# Substitutions in an antibody against a Thermoplasma phosphatase

The target is a probable D-glycero-D-manno-heptose-1,7-bisphosphate 7-phosphatase from *Thermoplasma volcanium*.

Target sequence: MKTLFIDRDGTINKDCPYCHNPSDLFIYPDAVDLLQRYQDDGFRIIIVTNQSGIGRGYFTESQFKEFSDFMNDKLKENGIVISAIYYCPHKPEDSCNCRKPETGLFSEVLEDYKVDIPSSIVVGDRNEIDGEFARRIKLPFRLLRH

Starting antibody Fv: VH: QVQLQESGPGLVKPSETLSLTCTVSGFSIRSFSIHWVRQAPGKGLEWLGVIYSDGDTDYNTPFTSRLTISVDTSKNQFSLKLSSVTAADTAVYYCARLRQQYRAHWGQGTLVTVSS VL: EIVLTQSPDFQSVTPKEKVTITCRASQSASGSLHWYQQKPDQSPKLLIKHAKILASGIPSRFSGSGSGTDFTLTINSLEAEDAATYYCQQSFDLPLTFGQGTKLEIK

A model of the two together, with the target as the first chain:
């Protein structure tokens, strides 16, 4: 299935460093429009996100999941279905293989989903992170700015 | 906590169809794939196939004509059917979630003996 | 198909020794190589994922290294409970494949 790999913070919702409360959520209207267009064109939507706030101890994995569930519910009110969220909880200092632009999150998606790779795309707000991630997994990249 | 439990008949006659069920609890079925792996007595691990979270499948080449993996999302159950079995299909059969984030989950396994 | 060959097939070891098990892939598995421990009558247990990352709840005496075609599992100070069969497994390409296993026994 064609798959849209999309960053969360700064792409779908307004970047708010270490925010985890549902009251902090602001979803960009142009992100909603973009997600709707890709879904209407037969894309599965998968979020891939760096969440170093977990590894730094600023919020828990449970708080991250609660915020994510709230955001997914808000997107569903607009007819948008998020198939899954893949996240890296590590600090940069942990030297993991899953923090973008490292490709570990993509490898985990491929274990769970049969992806039509030639027809898939990456969307994000940072060339040096999301664009480099896209380059390393050999997918097209689309920059979304707000 | 995620749990996987295989179930099915322990004895199957040659030429018949081996049928197993994997019941999943403690996790949303929509967010993972299920793999089937078997191990003949005293032998190594053999990957049989996978069903992805969208219901698509991939099978190991020797099994493509005999193997069917399916899902019933209303029951959180996965099924394996292996047709035309022989003694060489005698093994412990596992369902497994081989990866998510930092975990792998395996069922306890169920021994299936193919004998007349 | 990526064939995984482990070495040795069997090793009899003394507690507190350093044990090294190797896994060679017939073609690159990149970093998508994992290590499992299996005790008699038990399901496999994940030890190391992505060649180098210790799985949750696994003692720090276990470590993994390697990339591409050559991978190593190390037990830095063997404990009696580490007697088991060890498998490498690759997830880089289908079909998923396992090494033939390495059996460790306590002297």
């Amino acid at each position: 299935m064609k798959t849209l790999f999309i960053d969360r913070d700064g792409t779908i919702n307004k970047d708010c460093p270490y925010c985890h409360n549902p009251s902090d959520l602001f979803i960009y209207p142009d992100a909603v429009d973009l997600l709707q267009r890709y879904q209407d064109d037969g894309f599965r939507i998968i979020i891939v996100t760096n969440q170093s706030g977990i590894g730094r101890g600023y919020f828990t994995e449970s708080q991250f999941k609660e915020f994510s569930d709230f955001m997914n519910d808000k997107l569903k009110e607009n007819g948008i279905v998020i198939s899954a969220i893949y996240y890296c909880p590590h600090k940069p200092e942990d030297s993991c293989n899953c923090r973008k632009p490292e490709t570990g999150l993509f490898s985990e998606v491929l274990e769970d989903y049969k992806v039509d790779i030639p027809s898939s795309i990456v969307v994000g707000d940072r060339n040096e992170i999301d664009g480099e991630f896209a380059r390393r997994i050999k997918l097209p990249f689309r920059l979304l700015r707000h | 906590q995620v749990q996987l439990q295989e179930s099915g008949p322990g004895l199957v006659k040659p030429s018949e169809t081996l049928s197993l069920t994997c019941t999943v609890s403690g996790f949303s079925i929509r967010s993972f794939s299920i793999h089937w792996v078997r191990q003949a007595p005293g032998k190594g691990l053999e990957w049989l196939g996978v069903i992805y979270s969208d219901g698509d499948t991939d099978y190991n080449t020797p099994f493509t004509s005999r193997l069917t993996i399916s899902v019933d999302t209303s029951k959180n159950q996965f099924s394996l059917k292996l047709s035309s079995v022989t003694a060489a299909d005698t093994a412990v059969y596992y369902c497994a979630r081989l990866r998510q984030q930092y975990r792998a989950h395996w069922g306890q396994g169920t021994l299936v003996t193919v004998s007349s | 198909e990526i064939v995984l060959t482990q070495s040795p097939d069997f090793q009899s070891v003394t507690p507190k020794e350093k044990v090294t098990i190797t896994c060679r892939a017939s073609q690159s598995a990149s970093g998508s190589l994992h290590w499992y421990q299996q005790k008699p009558d038990q399901s496999p247990k994940l030890l190391i994922k992505h060649a180098k990352i210790l799985a949750s709840g696994i003692p720090s005496r276990f470590s993994g290294s390697g990339s591409g075609t050559d991978f190593t599992l190390t037990i830095n100070s063997l404990e009696a409970e580490d007697a088991a069969t060890y498998y490498c497994q690759q997830s880089f390409d289908l079909p998923l494949t396992f090494g033939q296993g390495t059996k460790l026994e306590i002297k």

The site takes in helical residues E108, L110, E111 and D112, strand residues R44 and Y86, and loop residues N97, Y113 and K114.

Target residues have no prefix, while H: and L: mark the antibody's heavy and light chains, each numbered sequentially. Every structure and outcome here comes from computation, not measurement. Each step modifies the incumbent, the best design so far.

## Step 1: H:S33A and H:R99P

The starting design has no reliable placement on the target, so H:S33 and H:R99 have no assignable contacts. Could alanine and proline boost binding?

No, predicted binding stays equally poor. The variant also fails to settle, and the starting design remains the incumbent.

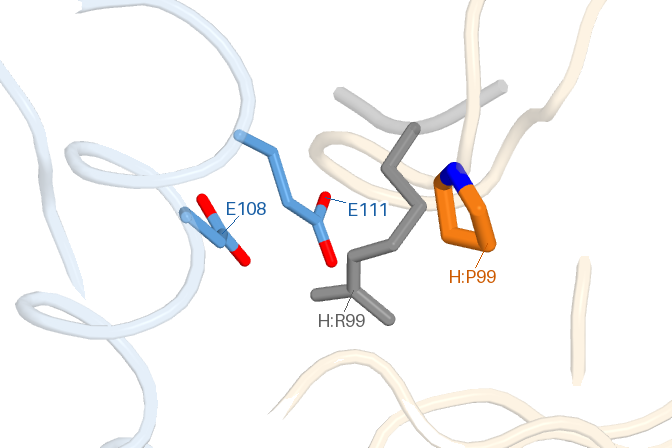
H:R99P with target E108 and E111, showing the old side chain in gray, the new in orange and the target's residues in blue. Only one of the repeated predictions is pictured each time, with dashes for its possible hydrogen bonds; only those that persist from model to model count as bonds in the text.

## Step 2: H:R99P and L:S91R

The same proline now accompanies arginine at L:S91, whose contacts are also unknown. True or false: this variant is predicted to bind less well.

False; it fares just as poorly, still without a dependable pose.

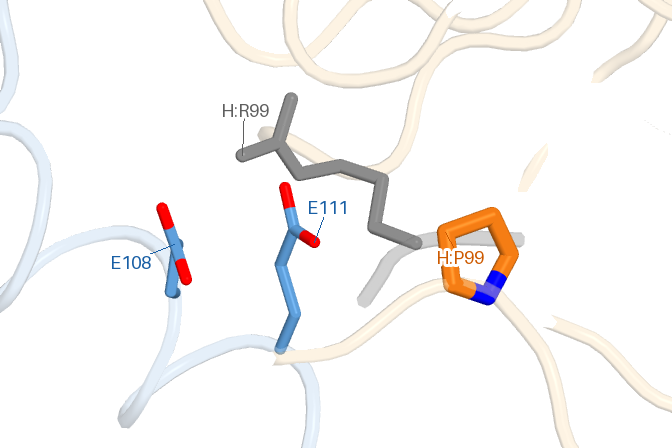
H:R99P with target E108 and E111.

## Step 3: H:R99K and H:Y102I

Both residues sit in CDR-H3, the third heavy-chain binding loop, without defined partners. Does the variant lose affinity?

No, it gains greatly in predicted affinity and becomes the incumbent. A credible pose appears, with H:K99 forming a salt bridge to D112 and H:I102 grazing E108. Lysine plausibly suits this acidic patch, but arginine is positive too, so charge alone is no explanation, and either substitution could be responsible.

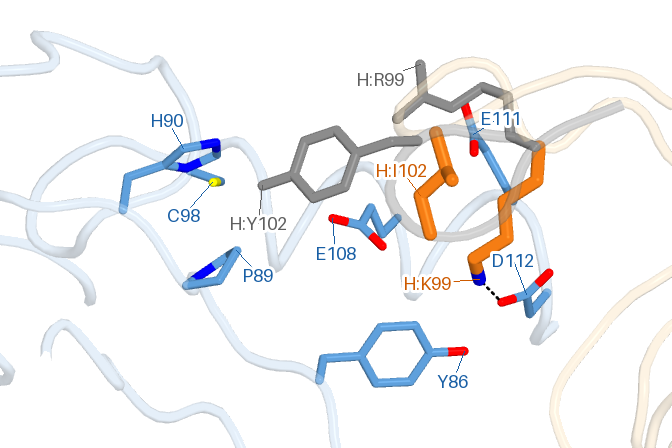
H:R99K and H:Y102I with target residues including E108, E111 and D112.

## Step 4: H:R30M and H:K99H

H:R30, in CDR-H1, brushes Y113, while H:K99 pairs with D112. Is this variant worse at binding?

Yes, it is predicted to be far worse, with no trustworthy pose. Mostly neutral histidine may be a poor partner for D112, though the methionine could also contribute.

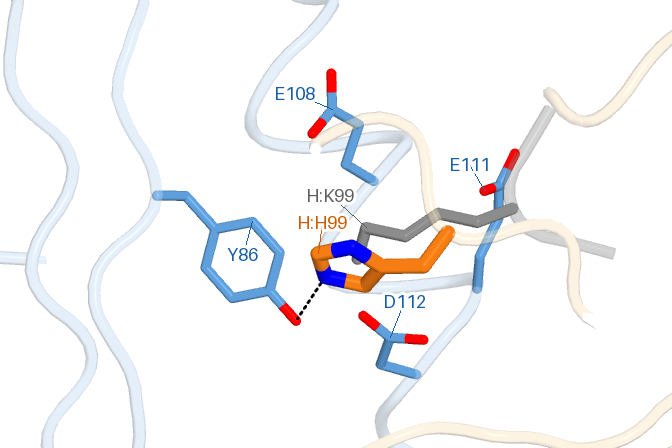
H:K99H with target Y86, E108, E111 and D112.

## Step 5: H:S53I and L:F92L

H:S53, in CDR-H2, hydrogen-bonds to the D112 backbone and rests against Y113. L:F92, in CDR-L3, has no consistent contact. What happens to binding with isoleucine and leucine here?

Predicted binding improves, and both substitutions carry forward. H:I53 keeps the backbone-to-backbone bond and presses against both D112 and Y113, while L:L92 stays uninvolved. Better packing by the larger, nonpolar isoleucine is the likely reason, although it is not tested alone.

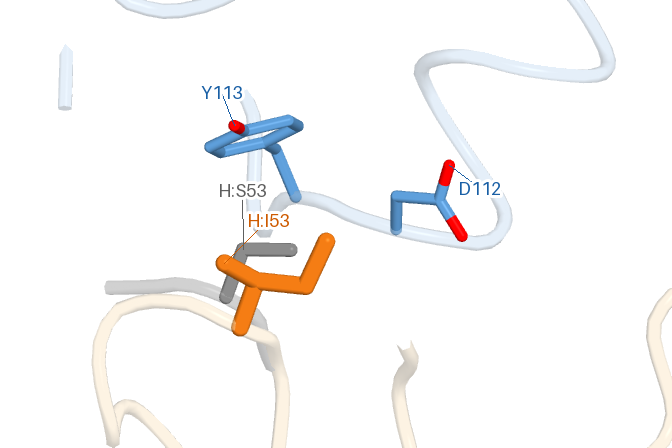
H:S53I with target D112 and Y113.

## Step 6: H:L98S and L:S91F

H:L98, in CDR-H3, only skims E111, and L:S91, in CDR-L3, has no regular partner. Could this pair strengthen binding?

No, it is expected to weaken it. L:F91 lies against S107 and E111, and H:S98 grazes E111 and D112. The antibody shifts, letting H:S33 bond to D112 and H:H35 to the E111 backbone. These gains apparently cannot repay the lost contacts of H:D58 with K114, H:K99 with D112 and H:Q101 with E108.

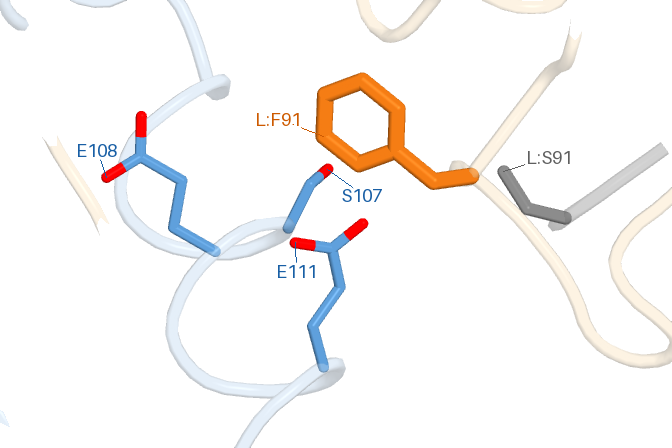
L:S91F with target S107, E108 and E111.

## Step 7: L:S30V and L:S91F

Neither L:S30, in CDR-L1, nor L:S91 steadily touches the target. True or false: with these two hydrophobic replacements, predicted binding falls.

True, it falls. L:F91 meets E111, L:V30 brushes T103 and R136, and new polar contacts include a salt bridge from H:K99 to E108. H:I53 loses its packing against Y113, which may matter, but the contacts do not clearly explain the decline.

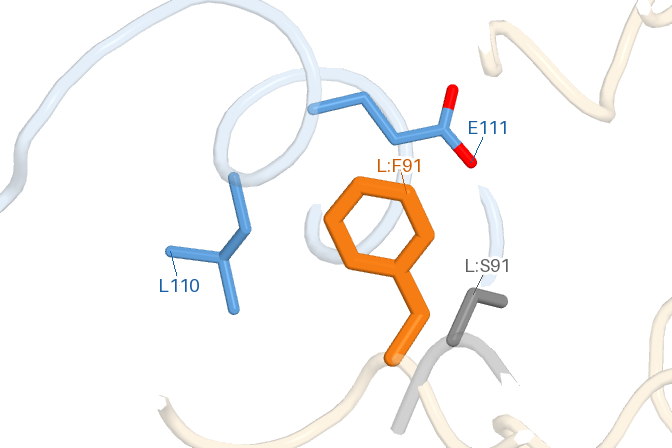
L:S91F with target L110 and E111.

## Step 8: H:L98S and H:K99P

H:L98 lightly touches E111, and H:K99 holds the salt bridge to D112. Does replacing both cost affinity?

No, predicted affinity is roughly preserved, and the incumbent stays. H:P99 has no lasting contact, and H:S98 skims E111 and D112. The pose moves, and the H:S33 and H:H35 bonds from step 6 return, perhaps offsetting the missing bridge. This time the K114 contacts survive.

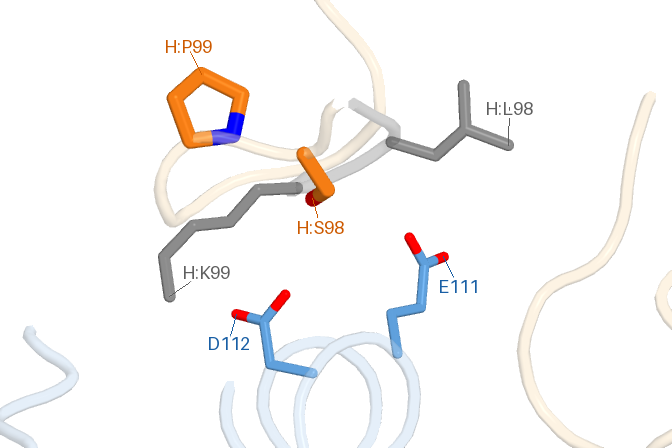
H:K99P and H:L98S with target E111 and D112, the old binder overlaid on the new pose.

## Step 9: H:K99P and L:S91F

Proline again replaces the lysine paired with D112, now alongside phenylalanine at the unengaged L:S91. Is this a poorer binder than the incumbent?

Yes, it is predicted to be worse. H:P99 grazes E111, and L:F91 leans on S107 and E111. The shifted pose gains the same bonds as in step 8, but H:S33 releases the E111 backbone, and H:T57 and H:D58 lose contacts with K114. Those losses may explain the difference.

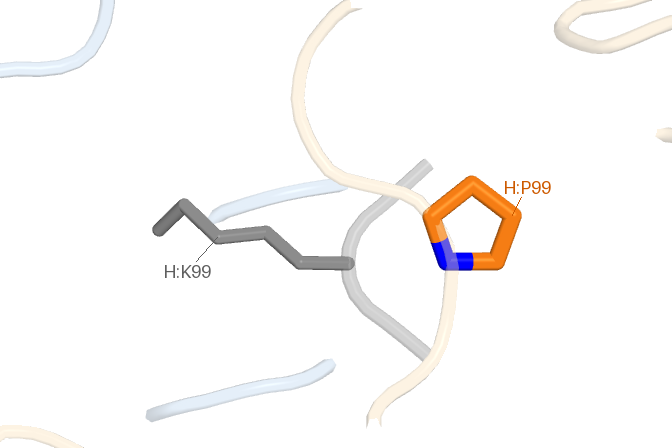
H:K99P, with the old binder overlaid on the new pose and no target residue near enough to draw.

## Step 10: H:I53N and H:D54M

H:I53 sits against D112 and Y113, and its neighbor H:D54 forms a salt bridge with R44. What happens to binding when both change?

Predicted binding deteriorates sharply, and no convincing pose remains. Giving up nonpolar packing and a charge pair together probably asks too much of CDR-H2.

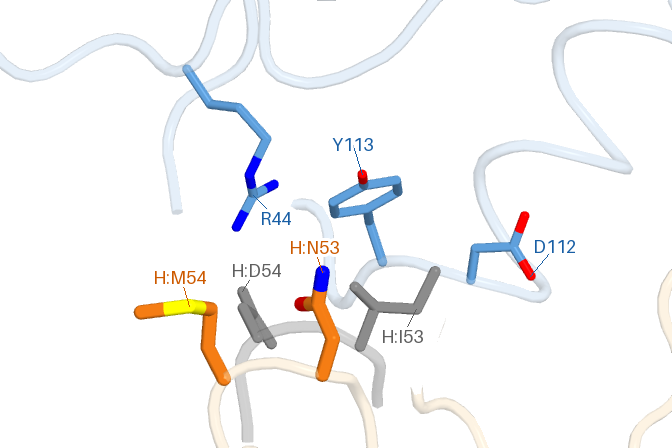
H:I53N and H:D54M with target R44, D112 and Y113.

## Step 11: H:Q100K and H:R103K

In CDR-H3, H:Q100 just reaches E111, while H:R103 has no stable contact. Could two lysines boost affinity?

No, predicted affinity stays about level, so neither is kept. H:K100 bridges to E111 and rests on E108, while H:K103 remains unengaged. The pose shifts and H:Q101 leaves E108, so gains and losses may cancel.

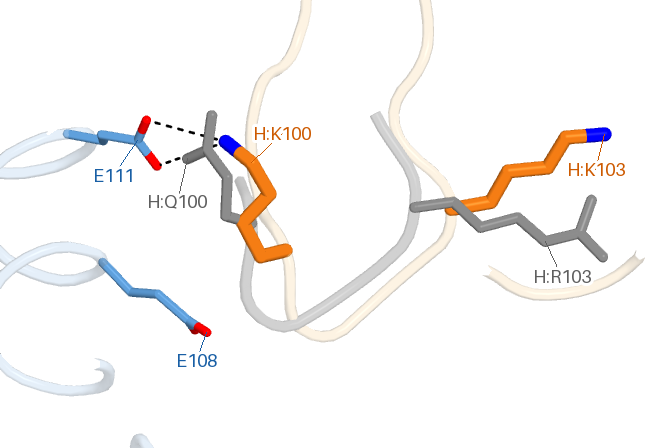
H:Q100K and H:R103K with target E108 and E111, the old binder overlaid on the new pose.

## Step 12: H:I53P and H:K99R

Both residues hold D112, H:I53 through a backbone hydrogen bond and H:K99 through charge. True or false: this variant no longer matches the incumbent's predicted binding.

True, and by a wide margin, with no reliable pose left. Proline lacks a backbone NH and restricts loop shape, making it a plausible culprit, though the arginine's effect is not separated.

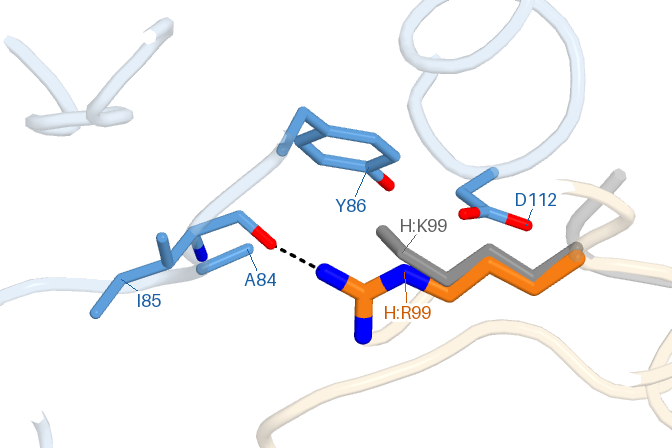
H:K99R with target A84, I85, Y86 and D112, the old binder overlaid on the new pose.

## Step 13: H:D54Y and H:L98R

H:D54 pairs with R44, and H:L98 brushes E111. Does the variant with tyrosine and arginine lose affinity?

Yes, predicted affinity drops. H:Y54 lies against Y113, and H:R98 forms a salt bridge with E111. The R44 bridge is gone, however, and the pose shifts with the same losses as in step 6. One new charge pair seems too little compensation.

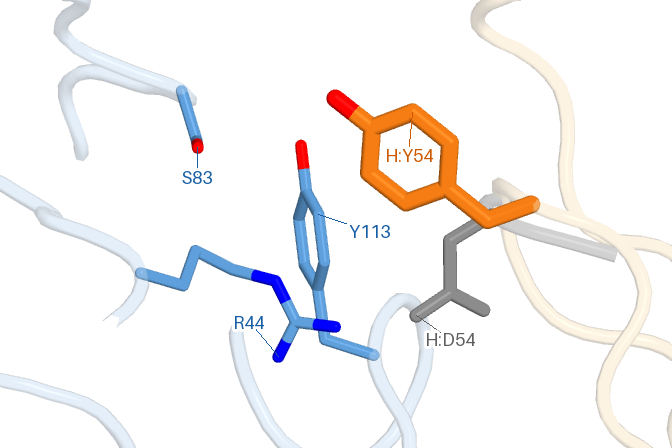
H:D54Y with target R44, S83 and Y113.

## Step 14: H:Y52D and H:D56E

In CDR-H2, H:Y52 spans D112, Y113 and K114, while H:D56 rests against K114. Is this variant worse at binding?

Yes, it is computed to be far worse, and its placement becomes uncertain. Aspartate removes a broad aromatic surface and puts negative charge near D112, a likely penalty. The longer glutamate may also fit poorly.

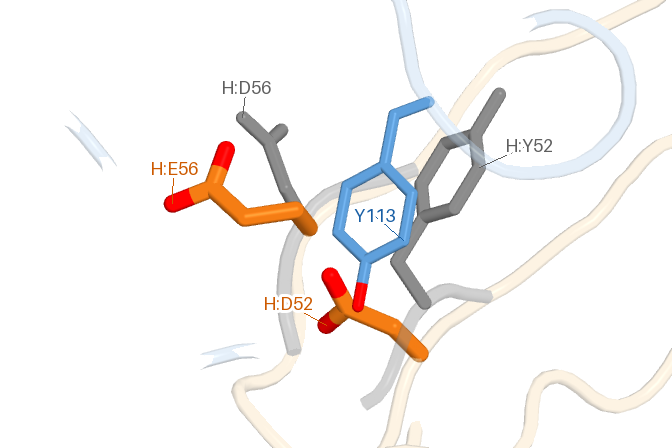
H:Y52D and H:D56E with target Y113, the old binder overlaid on the new pose.

## Step 15: H:Q100K and L:S91F

H:Q100 makes only a glancing contact with E111, and L:S91 has no steady partner. What happens when these two substitutions come together?

Predicted binding improves slightly, and both join the incumbent. H:K100 packs against E111 and makes a backbone hydrogen bond to it, L:F91 grazes it, and H:K99 now bridges to both E111 and D112. Extra positive charge plausibly suits these acids, but neither substitution belonged to an improved variant earlier, so the benefit seems to depend on context.

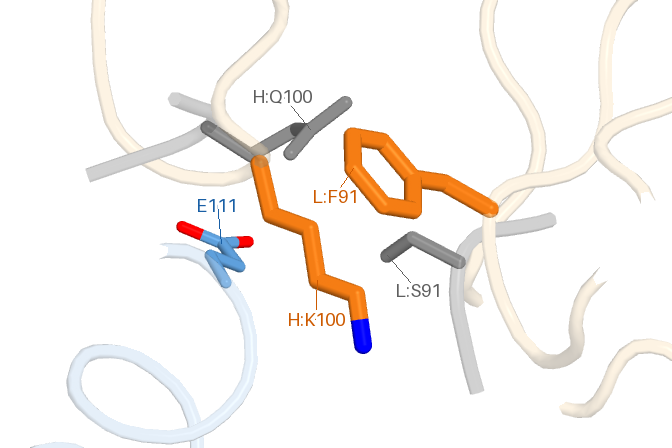
H:Q100K and L:S91F with target E111.

## Step 16: H:D54E and H:K99R

H:D54 pairs with R44 and touches Y113, while H:K99 engages E111 and D112. Could longer side chains of the same charge boost binding?

No, modelled binding stays about level, and the incumbent stands. H:E54 keeps both contacts. In a shifted pose, H:R99 bonds to the L110 backbone and lies against L110 and E111. H:R97 picks up a salt bridge to E111, which may compensate for the lysine's lost pairs.

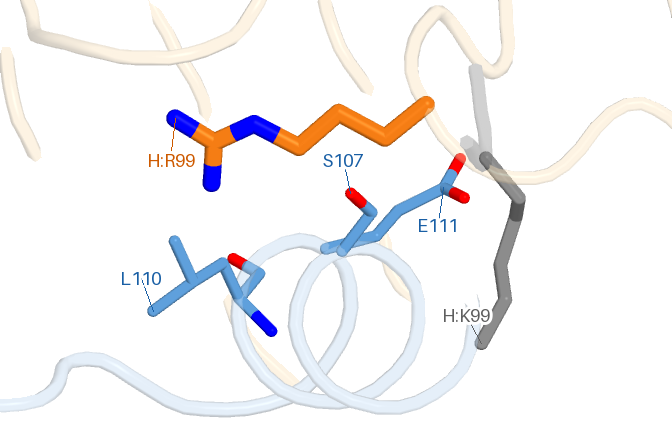
H:K99R with target S107, L110 and E111, the old binder overlaid on the new pose.

## Step 17: H:D54I and H:D56Y

These aspartates face the target's basic residues, H:D54 at R44 and H:D56 at K114. True or false: replacing both lowers predicted binding.

True, it falls steeply, leaving no dependable pose. The loop probably needs negative charge here, although the added bulk could also interfere.

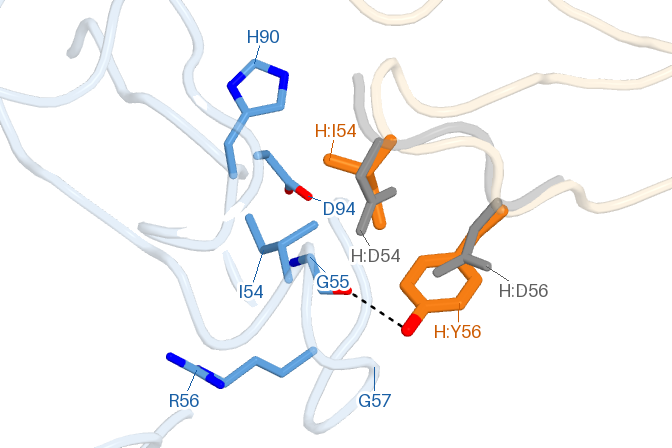
H:D54I and H:D56Y with the target's own I54, G55, R56, G57, H90 and D94.

## Step 18: H:D58A and H:K99P

H:D58, in CDR-H2, forms a salt bridge with K114, as H:K99 does with E111 and D112. Does this variant lose affinity?

Yes, the predicted loss is large. H:A58 has no consistent contact, H:P99 merely skims E111, and the shifted pose loses the backbone bonds from H:T57 to K114 and H:K100 to E111. Proline was tolerated in step 8, on an earlier incumbent, so releasing K114 likely contributes.

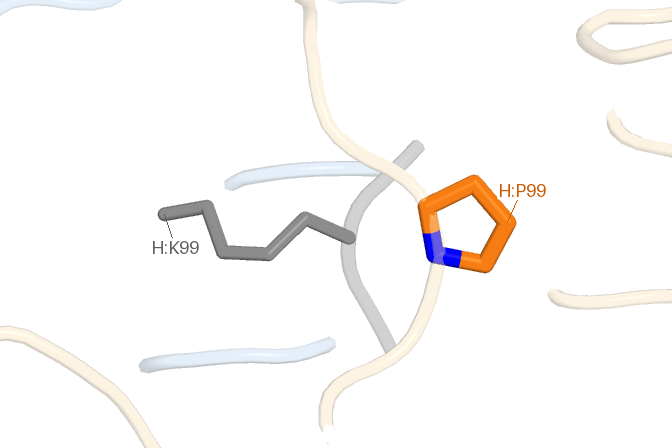
H:K99P, with the old binder overlaid on the new pose and no target residue within drawing range.

## Step 19: H:Y52K and H:D56W

H:Y52 now covers E111 through K114, and H:D56 lies against K114. Is a variant with lysine and tryptophan a weaker binder?

Yes, it is predicted to be weaker. H:K52 bonds to the L110 backbone and contacts E111 through Y113, while H:W56 rests on K114. The pose moves, and although H:D54 reaches K114, both H:T57 and H:D58 let go of it, probably a poor exchange.

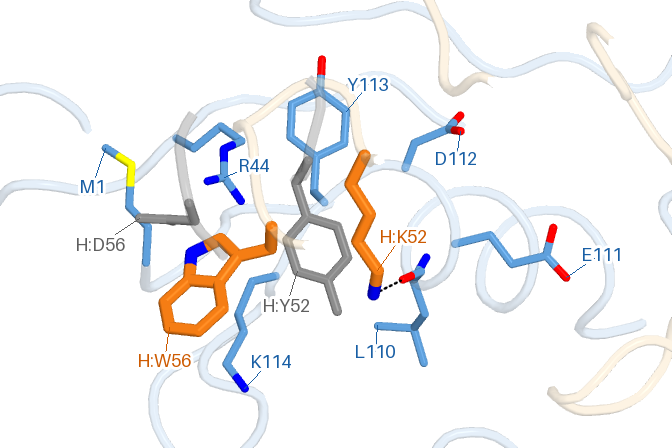
H:Y52K and H:D56W with target residues including R44 and L110 through K114.

## The resulting design

The best design is that of step 15, carrying H:S53I, H:R99K, H:Q100K, H:Y102I, L:S91F and L:F92L. It is predicted to bind far better than the start, with moderate confidence in the modelled interface.

Final sequence: VH: QVQLQESGPGLVKPSETLSLTCTVSGFSIRSFSIHWVRQAPGKGLEWLGVIYIDGDTDYNTPFTSRLTISVDTSKNQFSLKLSSVTAADTAVYYCARLKKQIRAHWGQGTLVTVSS VL: EIVLTQSPDFQSVTPKEKVTITCRASQSASGSLHWYQQKPDQSPKLLIKHAKILASGIPSRFSGSGSGTDFTLTINSLEAEDAATYYCQQFLDLPLTFGQGTKLEIK

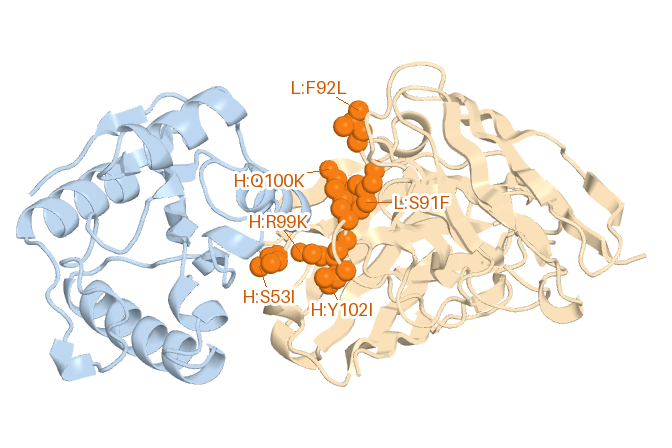
The whole complex, with the target pale blue, the binder pale orange and side chains that differ from the start as orange spheres.

## What this target wants

The predictions favor a heavy chain that holds E111 through K114, largely with CDR-H2. They favor an aromatic residue at H:Y52, nonpolar bulk with an intact backbone bond at H:I53, and acids at H:D54 and H:D58 facing R44 and K114. Glutamate also appears acceptable at H:D54. H:D56 and the H:T57 backbone complete the hold on K114, and every variant that shifts and loses the H:D58 contact fares worse.

Opposite E111 and D112, the predictions favor positive side chains at H:K99 and H:K100, supported by a hydrogen bond from the small, polar H:S33. This side seems more forgiving, since other contacts can sometimes stand in for those of H:K99.

Because substitutions come in pairs, individual preferences remain inferences. Still, the predictions argue against stripping the acids from CDR-H2, putting a charge at H:Y52 or proline at H:I53, and gaining contacts elsewhere at the expense of K114.